# Mutating an antibody against a helix-turn-helix regulator

The target is a helix-turn-helix transcriptional regulator from Lactobacillaceae, or possibly one domain of it: MGISEKIKQCRKQKNLTQKDLADELHLSRKTISGWENGRGYPDIKSITQLSDIFGISVDDLLRDDNLLEHYADQDKRSLLANKIAQLHII

The starting binder is an antibody Fv: VH: EVKLVESGGGLVQPGGSLKLSCAASGITLSDYAMSWVRQTPEKRLEWVAYINRRGTVTYYPDTVKGRFTISRDNAKNSLYLQMSSLRSEDTAMYYCAREDVSDGDDSALDVWGAGTTVTVSS VL: DIQMTQSPSSLSASLGGKVTITCKASQDIDKELAWYQHKPGKGPRLLIQYGSTLAPDIPSRFTGSGSGRDYSFSISNLEPEDIAIYYCLQLLDPYTFGGGTQLEIK

In silico complex, binder last:
């Protein structure tokens, strides 16, 4: 299950609207809609906040997703990969 | 039947204060984000306050920030707008409005009251 | 702030006719746009949401379309009860109304 589908499912399981989630993250509703529809990807800060809000590990949030490949293709591979590895260890 | 009823409007001097109320029936307000919207004498609609379902996040435009406070009492199924430091440009019909809780991407202010009039006159 | 430019400010049309109102946003609002009807003594009535989705119990003679920055709203088969002021609202962030369009039936 990709990150877009996981965000939508977890949000609905917590009985949150897109606006509710956006309000908690201090983001626009458009940003949440973009994540859920594959028009954008969460940054590392947002990944950790989603993990906290949904009550699931970063590993479970990122499992079976191509998010690392996406950030590597945008010349952010070393920074993002180090951050994700730190979260998995911790 | 879903119904929103505003009250508490009236005539007030510049610099004065008013507290508007919005009583809901036919719905549980705690399930919805809520807003206040005003219509000026020039027939312009202006959003003036937003509060999320739990009351933990509020937003205001710069024109009223610091002067208006939105609040809710979910036990009384009611929404409030405390207005202070009122100015003549705050003269308007004030409506409370419910945000649509529909799933996913649809969003709208879908249920409105009939409004309460605030007149700020020197 | 996202500004909404609504045109025209007033319209006059015949019973049974068709009118079209437009709203242009200052930036892409991704169909986060609703259309409202407002009559004196009542609260605004939601007609169209998400650019084109008809609200519950609204007749299909009301239609909305558009994307990006450019949105249109039409009323077909005009009836006397359609005399009102019509507004668009962008709901992307923060909420901003168009300036309104007064519809008259002659």
């Amino acid at each position: 299950m990709g990150i877009s589908e996981k965000i939508k499912q977890c949000r609905k399981q917590k009985n949150l609207t897109q606006k509710d989630l956006a309000d908690e993250l201090h983001l626009s509703r458009k940003t949440i809609s973009g994540w859920e529809n594959g028009r954008g990807y969460p940054d590392i800060k947002s990944i950790t906040q989603l993990s906290d809000i949904f009550g699931i590990s970063v590993d479970d949030l990122l499992r079976d997703d191509n998010l690392l490949e996406h950030y590597a293709d945008q010349d952010k591979r070393s920074l993002l990969a180090n951050k994700i590895a730190q979260l998995h260890i911790i | 039947e879903v119904k929103l009823v505003e009250s508490g409007g009236g005539l007030v001097q510049p610099g004065g204060s008013l507290k508007l109320s919005c009583a809901a029936s036919g719905i549980t307000l705690s399930d919805y984000a809520m807003s206040w919207v005003r219509q000026t004498p020039e027939k312009r609609l202006e959003w003036v306050a937003y509060i999320n379902r739990r009351g933990t996040v509020t937003y205001y435009p710069d024109t009223v920030k610091g002067r208006f406070t939105i609040s809710r009492d979910n036990a009384k199924n009611s929404l409030y707008l405390q207005m202070s430091s009122l100015r003549s440009e705050d003269t308007a019909m004030y409506y409370c409005a419910r945000e649509d809780v529909s799933d996913g991407d649809d969003s709208a202010l879908d249920v409105w009251g009939a409004g309460t009039t605030v007149t700020v006159s020197s | 702030d996202i500004q909404m430019t609504q045109s025209p400010s007033s319209l006059s049309a015949s019973l049974g006719g068709k009118v079209t109102i437009t709203c242009k946003a200052s930036q892409d609002i991704d169909k986060e746009l609703a259309w409202y009807q407002h009559k004196p003594g009542k609260g605004p009535r939601l007609l169209i949401q998400y650019g084109s989705t008809l609200a519950p119990d609204i007749p299909s003679r009301f239609t909305g379309s558009g994307s990006g920055r450019d949105y249109s709203f039409s009323i077909s088969n005009l009836e006397p009860e359609d005399i009102a002021i019509y507004y668009c609202l962008q709901l992307l962030d923060p909420y901003t109304f168009g300036g309104g369009t007064q519809l008259e039936i002659k």

Numbering is sequential along each chain. All structures and binding effects described here are computed, not measured.

The site is a polar surface of helices and connecting loops. In the starting model, heavy CDR-H2 meets target Asn15, Lys19, Asp20 and Asp23, while CDR-H3 reaches target Lys12. The light chain touches target Arg29, Lys30 and Arg39.

## 1. Heavy Val57His/Asp103Tyr

This candidate should bind less avidly than the starting design. Heavy Val57 originally rests against target Asp23, and heavy Asp103 forms a salt bridge with target Lys12. The mutant cannot be placed reliably, and either added bulk or lost charge could be responsible.

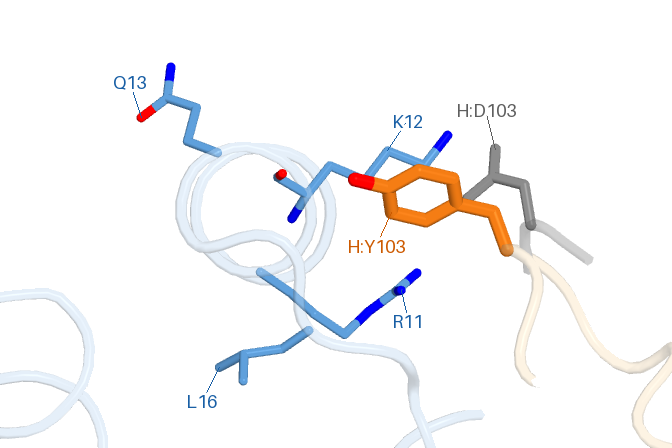
Heavy Asp103Tyr is overlaid on the earlier pose near target Arg11, Lys12, Gln13 and Leu16, with the old side chain gray, the new one orange and the target blue. In every panel, a dashed line is a polar contact in that particular model; a bond that most other predictions lack is treated as absent in the text.

## 2. Heavy Tyr50Asn and light Glu32Tyr

With these mutations introduced, predicted affinity falls. Heavy Tyr50 lies against target Lys19 and hydrogen-bonds to target Asp23, while light Glu32 pairs with target Arg29. The candidate gives up both a ring and a charge, and its orientation is uncertain.

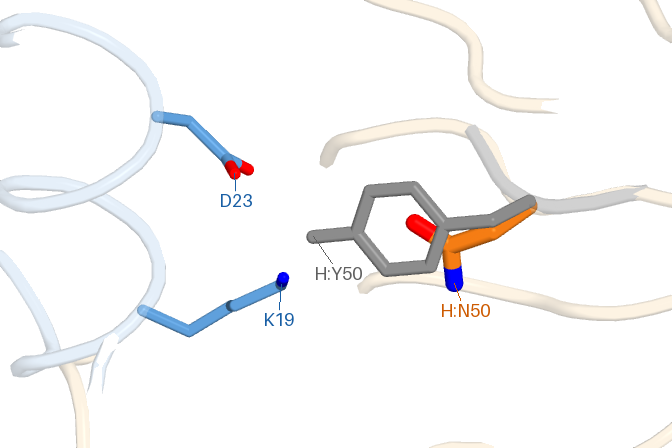
Heavy Tyr50Asn is overlaid on the earlier pose beside target Lys19 and Asp23.

## 3. Heavy Tyr50Trp

The prediction for heavy Tyr50Trp is reduced binding. Tryptophan remains aromatic, but it is larger and lacks the hydroxyl that can bond to target Asp23. No dependable pose emerges, suggesting that a ring alone is insufficient.

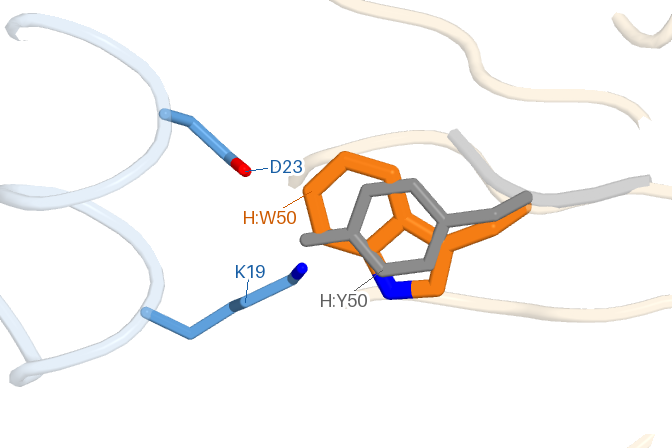
Heavy Tyr50Trp is overlaid on the earlier pose beside target Lys19 and Asp23.

## 4. Light Leu92Gly

The computed verdict on light Leu92Gly is weaker binding. Leucine in CDR-L3 leans on target Lys30, whereas the mutant's placement is unresolved. Removing the side chain may cost contact surface or loosen the loop.

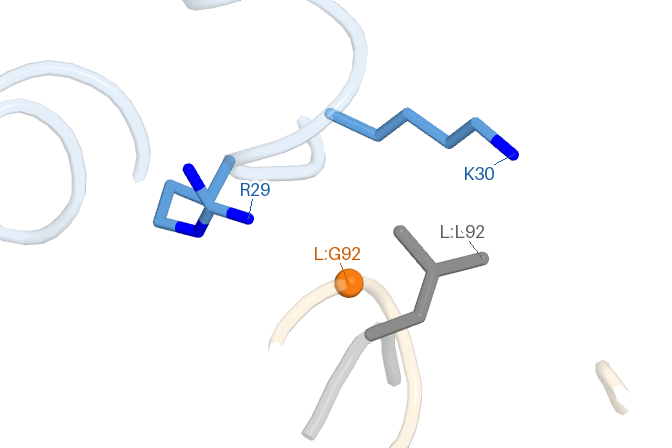
Light Leu92Gly is shown with target Arg29 and Lys30.

## 5. Heavy Val57Leu

If the binder undergoes heavy Val57Leu, the complex is expected to form less readily. No trustworthy pose is found. Since leucine is also hydrophobic, valine's compact shape may be what suits the space beside target Asp23.

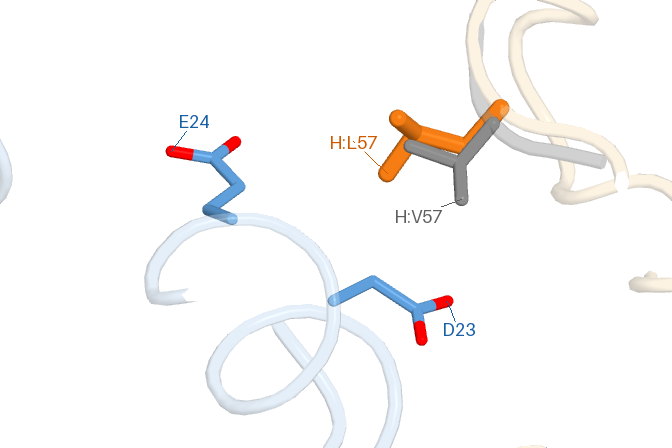
Heavy Val57Leu is overlaid on the earlier pose near target Asp23 and Glu24.

## 6. Heavy Arg53Ile/Asp105Tyr

This candidate should bind less avidly than the running best, still the starting design. Heavy Arg53 bonds to the backbone of target Asn15 and pairs with target Asp20; isoleucine can do neither. Heavy Asp105 only grazes target Gln18, Arg29 and Ser33. The arginine is the likelier loss, although the mutations are not separated and the new pose is uncertain.

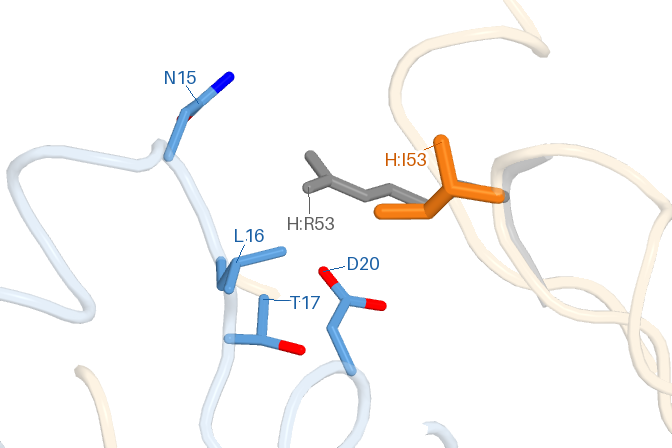
Heavy Arg53Ile is overlaid on the earlier pose near target Asn15, Leu16, Thr17 and Asp20.

## 7. Light Pro94Tyr

With light Pro94Tyr introduced, predicted affinity rises. Proline makes no lasting contact, and tyrosine only brushes target Lys19 and Asp23. Elsewhere, heavy Arg54 gains contact with target Leu16, heavy Val57 with target Glu24, and heavy Asp105 forms a salt bridge with target Arg29. The benefit may therefore come from reseating the interface. This candidate becomes the running best.

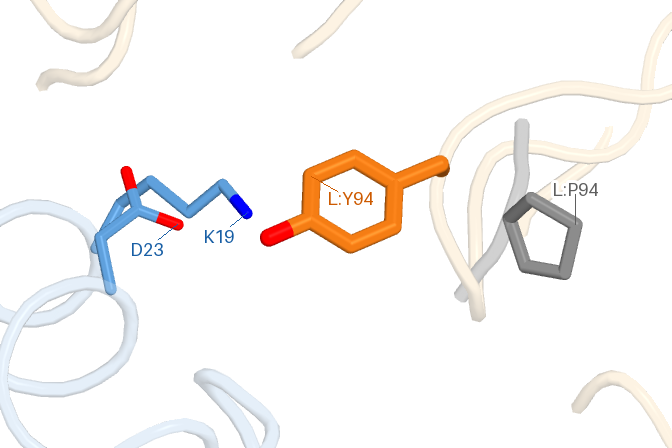
Light Pro94Tyr is shown with target Lys19 and Asp23.

## 8. Heavy Thr56Leu/Asp103His

The prediction for this pair is sharply reduced binding. In the running best, heavy Thr56 hydrogen-bonds to target Glu24, while heavy Asp103 pairs with target Arg11 and bonds to the backbone of target Gln18. Losing the hydroxyl, the negative charge or both plausibly explains why the mutant finds no settled position.

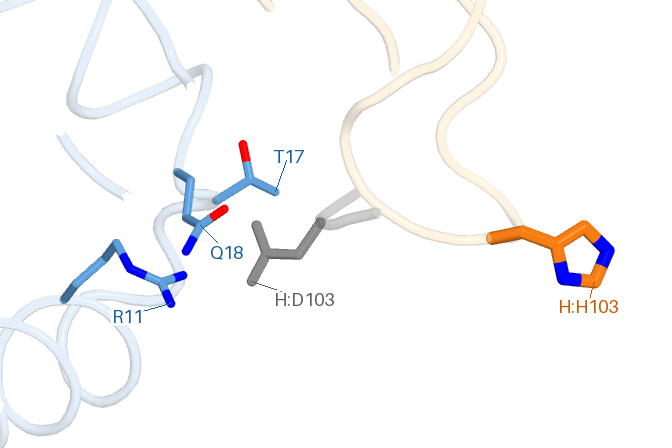
Heavy Asp103His is overlaid on the earlier pose near target Arg11, Thr17 and Gln18.

## 9. Heavy Arg53His and light Leu92Arg

The computed verdict on this pair is much weaker binding, with no reliable pose. Histidine is short and mostly neutral, so it probably cannot replace heavy Arg53 at target Asn15 and Asp20. Light Leu92's contact with target Lys30 is also at stake, so the cause is not isolated.

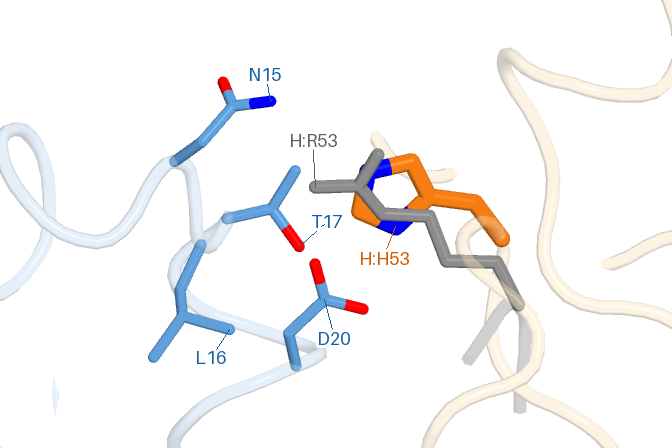
Heavy Arg53His is shown with target Asn15, Leu16, Thr17 and Asp20.

## 10. Heavy Tyr50Thr

If the binder undergoes heavy Tyr50Thr, the complex is expected to form far less readily. Threonine keeps a hydroxyl but probably lacks the reach to bond to target Asp23 while covering target Lys19. Its pose remains undetermined.

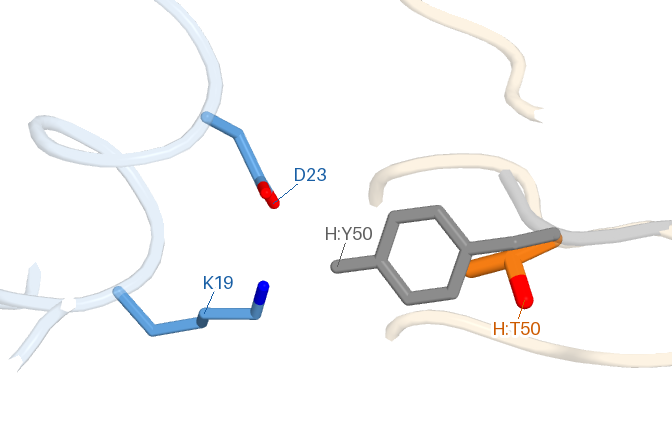
Heavy Tyr50Thr is overlaid on the earlier pose beside target Lys19 and Asp23.

## 11. Heavy Arg54Phe/Gly104Lys

This candidate should bind more avidly than the running best. Phenylalanine keeps the contact with target Leu16, a natural partner for a nonpolar ring, and extends it to target Asp20. Where glycine only skims target Arg29, heavy Lys104 bonds to it through the binder's backbone. Either change may contribute, and both are carried forward.

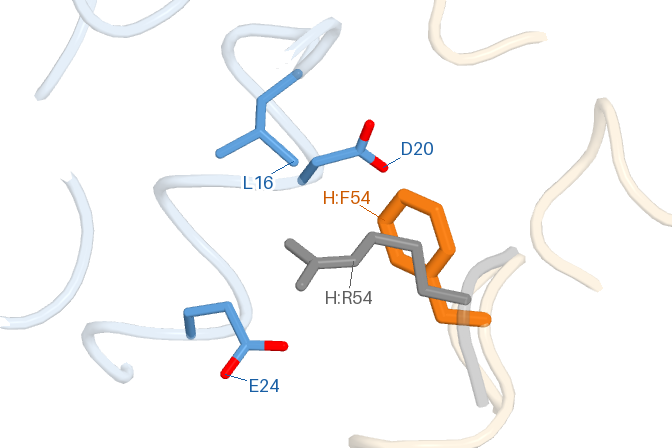
Heavy Arg54Phe is shown with target Leu16, Asp20 and Glu24.

## 12. Heavy Val57Tyr

With heavy Val57Tyr introduced, predicted affinity falls. Valine sits against target Asp23 and Glu24; tyrosine retains Asp23 but exchanges Glu24 for His26. As with leucine, the larger side chain appears to fit less well.

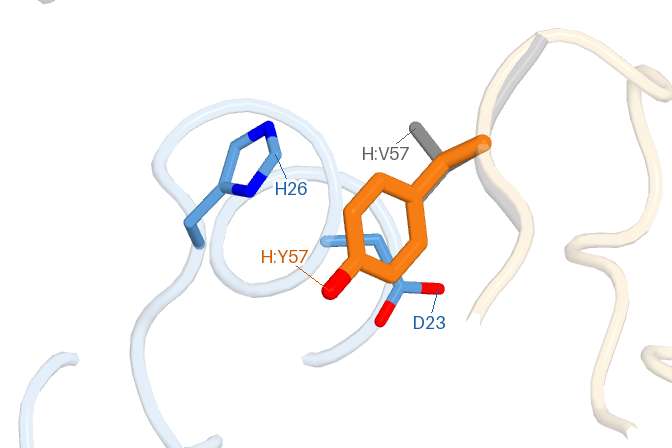
Heavy Val57Tyr is shown near target Asp23 and His26, with the old binder overlaid on the new pose.

## 13. Heavy Lys104His and light Asp30Gln

The prediction for this pair is reduced binding. Histidine loses the backbone bond to target Arg29. Light Gln30 still touches target Lys30, but without aspartate's salt bridge or backbone bond. Heavy Val101 also releases target Thr17 and Lys19, so the disturbance spreads beyond the mutated positions.

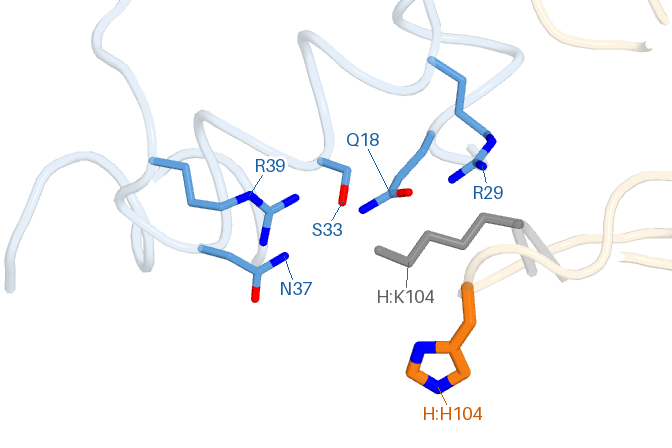
Heavy Lys104His is shown with target Gln18, Arg29, Ser33, Asn37 and Arg39.

## 14. Heavy Lys104Gln

The computed verdict on heavy Lys104Gln is weaker binding. The backbone bond to target Arg29 survives, yet heavy Val57 loses target Glu24 and heavy Val101 loses its bond to target Thr17. Lysine may help position CDR-H3, although its own contacts do not explain the preference.

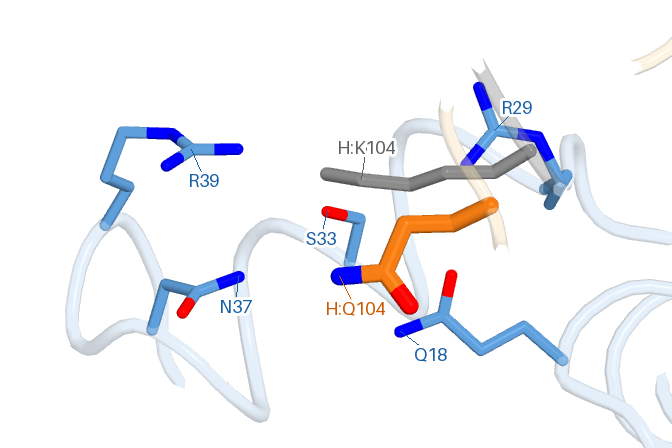
Heavy Lys104Gln is shown with target Gln18, Arg29, Ser33, Asn37 and Arg39.

## 15. Heavy Val101Asn/Lys104Ile

If the binder undergoes these mutations, the complex is expected to form far less readily. Heavy Val101 bonds through its backbone to target Thr17 and nestles against target Lys19, whereas asparagine only grazes Thr17. Heavy Ile104 loses target Arg29. Together they appear to loosen the grip of CDR-H3.

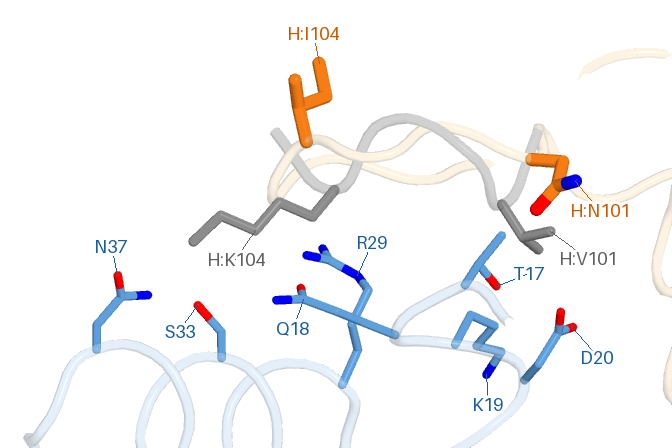
Heavy Val101Asn/Lys104Ile is shown with target Thr17 through Asp20, Arg29, Ser33 and Asn37.

## 16. Heavy Tyr50Arg/Tyr59Asn

This candidate should bind less avidly than the running best. Heavy Arg50 gains a salt bridge with target Asp23 but brings positive charge close to target Lys19, a conflict that neutral tyrosine avoids. Heavy Asn59 forfeits tyrosine's packing and hydrogen bond with target His26. Heavy Val101 and light Asp30 also lose contacts.

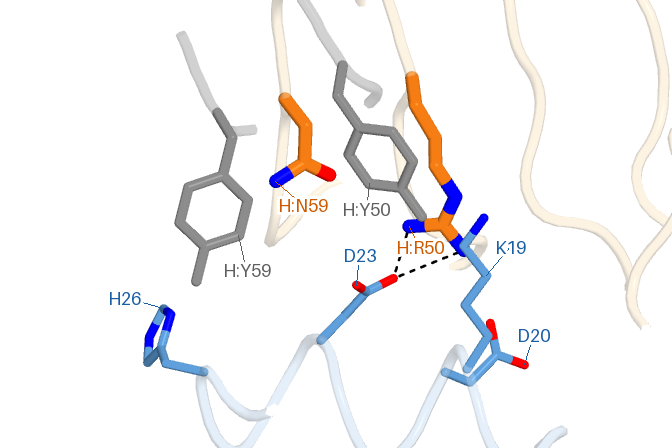
Heavy Tyr50Arg/Tyr59Asn is shown with target Lys19, Asp20, Asp23 and His26.

## 17. Light Leu92Arg/Asp93Met

With these mutations introduced, predicted affinity rises markedly. Light Asp93 has no persistent contact, but methionine lies along target His26, Leu27 and Ser28, and light Tyr94 now meets His26 too. Light Arg92 only skims target Ser28 and Lys30. Heavy Asn52, heavy Thr56 and light Glu32 lose their interactions with target Asp23, Glu24 and Arg29, respectively.

Methionine's flexible, nonpolar chain is the likelier source of the gain, though it is never tested alone. Both mutations enter the running best.

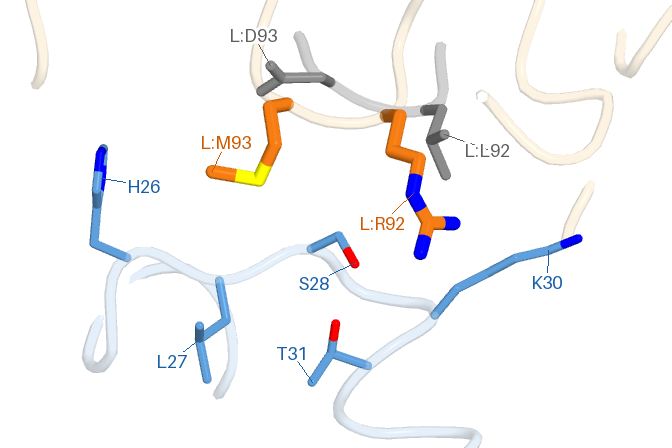
Light Leu92Arg/Asp93Met is shown with target His26, Leu27, Ser28, Lys30 and Thr31.

## 18. Heavy Lys104Ile and light Tyr94Pro

The prediction for this pair is sharply reduced binding. Isoleucine loses the backbone bond to target Arg29, and proline gives up tyrosine's bond to target Asp23 and contact with target His26. Heavy Arg53 and light Asp30 also lose contacts. Heavy Thr56 regains target Glu24 and heavy Asp105 pairs with target Lys30, apparently without compensating.

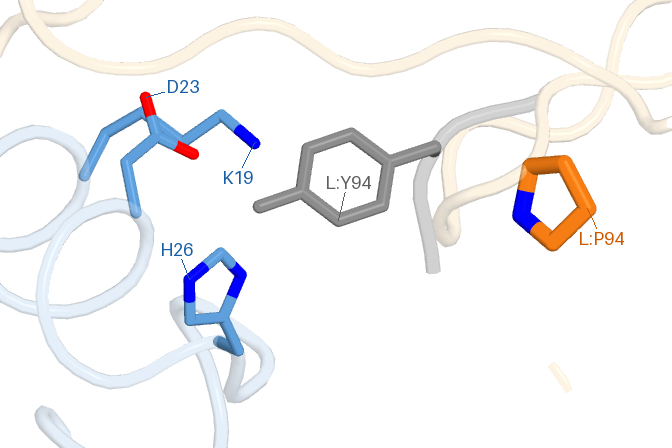
Light Tyr94Pro is shown with target Lys19, Asp23 and His26.

## What the target wants from a binder

Candidate 17 is the best overall, with a confidently modelled interface and much stronger predicted binding than the start. It carries heavy Arg54Phe/Gly104Lys and light Leu92Arg/Asp93Met/Pro94Tyr.

Final sequence: VH: EVKLVESGGGLVQPGGSLKLSCAASGITLSDYAMSWVRQTPEKRLEWVAYINRFGTVTYYPDTVKGRFTISRDNAKNSLYLQMSSLRSEDTAMYYCAREDVSDKDDSALDVWGAGTTVTVSS VL: DIQMTQSPSSLSASLGGKVTITCKASQDIDKELAWYQHKPGKGPRLLIQYGSTLAPDIPSRFTGSGSGRDYSFSISNLEPEDIAIYYCLQLRMYYTFGGGTQLEIK

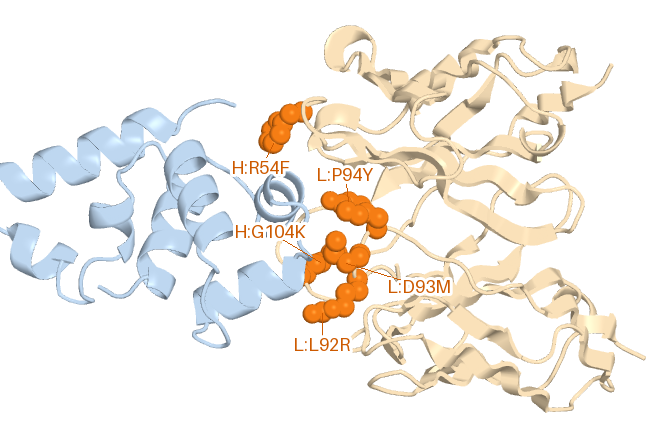
The final complex shows the target in pale blue, the binder in pale orange and the side chains that differ from the start as orange spheres.

The predictions favor tyrosines around target Asp23 and His26, where heavy Tyr50, heavy Tyr59 and light Tyr94 combine packing with hydrogen bonds. Nonpolar contact comes from heavy Phe54 at target Leu16, heavy Val101 at target Lys19, compact heavy Val57 at target Asp23 and Glu24, and light Met93 along the target's His26–Ser28 loop.

Complementary charges complete the modelled interface: heavy Arg53 meets target Asp20, while heavy Asp103, heavy Asp105 and light Asp30 meet target Arg11, Arg29 and Lys30, respectively. Lysine is favored at heavy 104, although its bond uses the backbone.

The predictions discourage replacing heavy Tyr50, enlarging heavy Val57, and placing glycine at light 92 or proline at light 94. They also argue against neutralizing the paired charges, although that evidence comes only from combined mutations.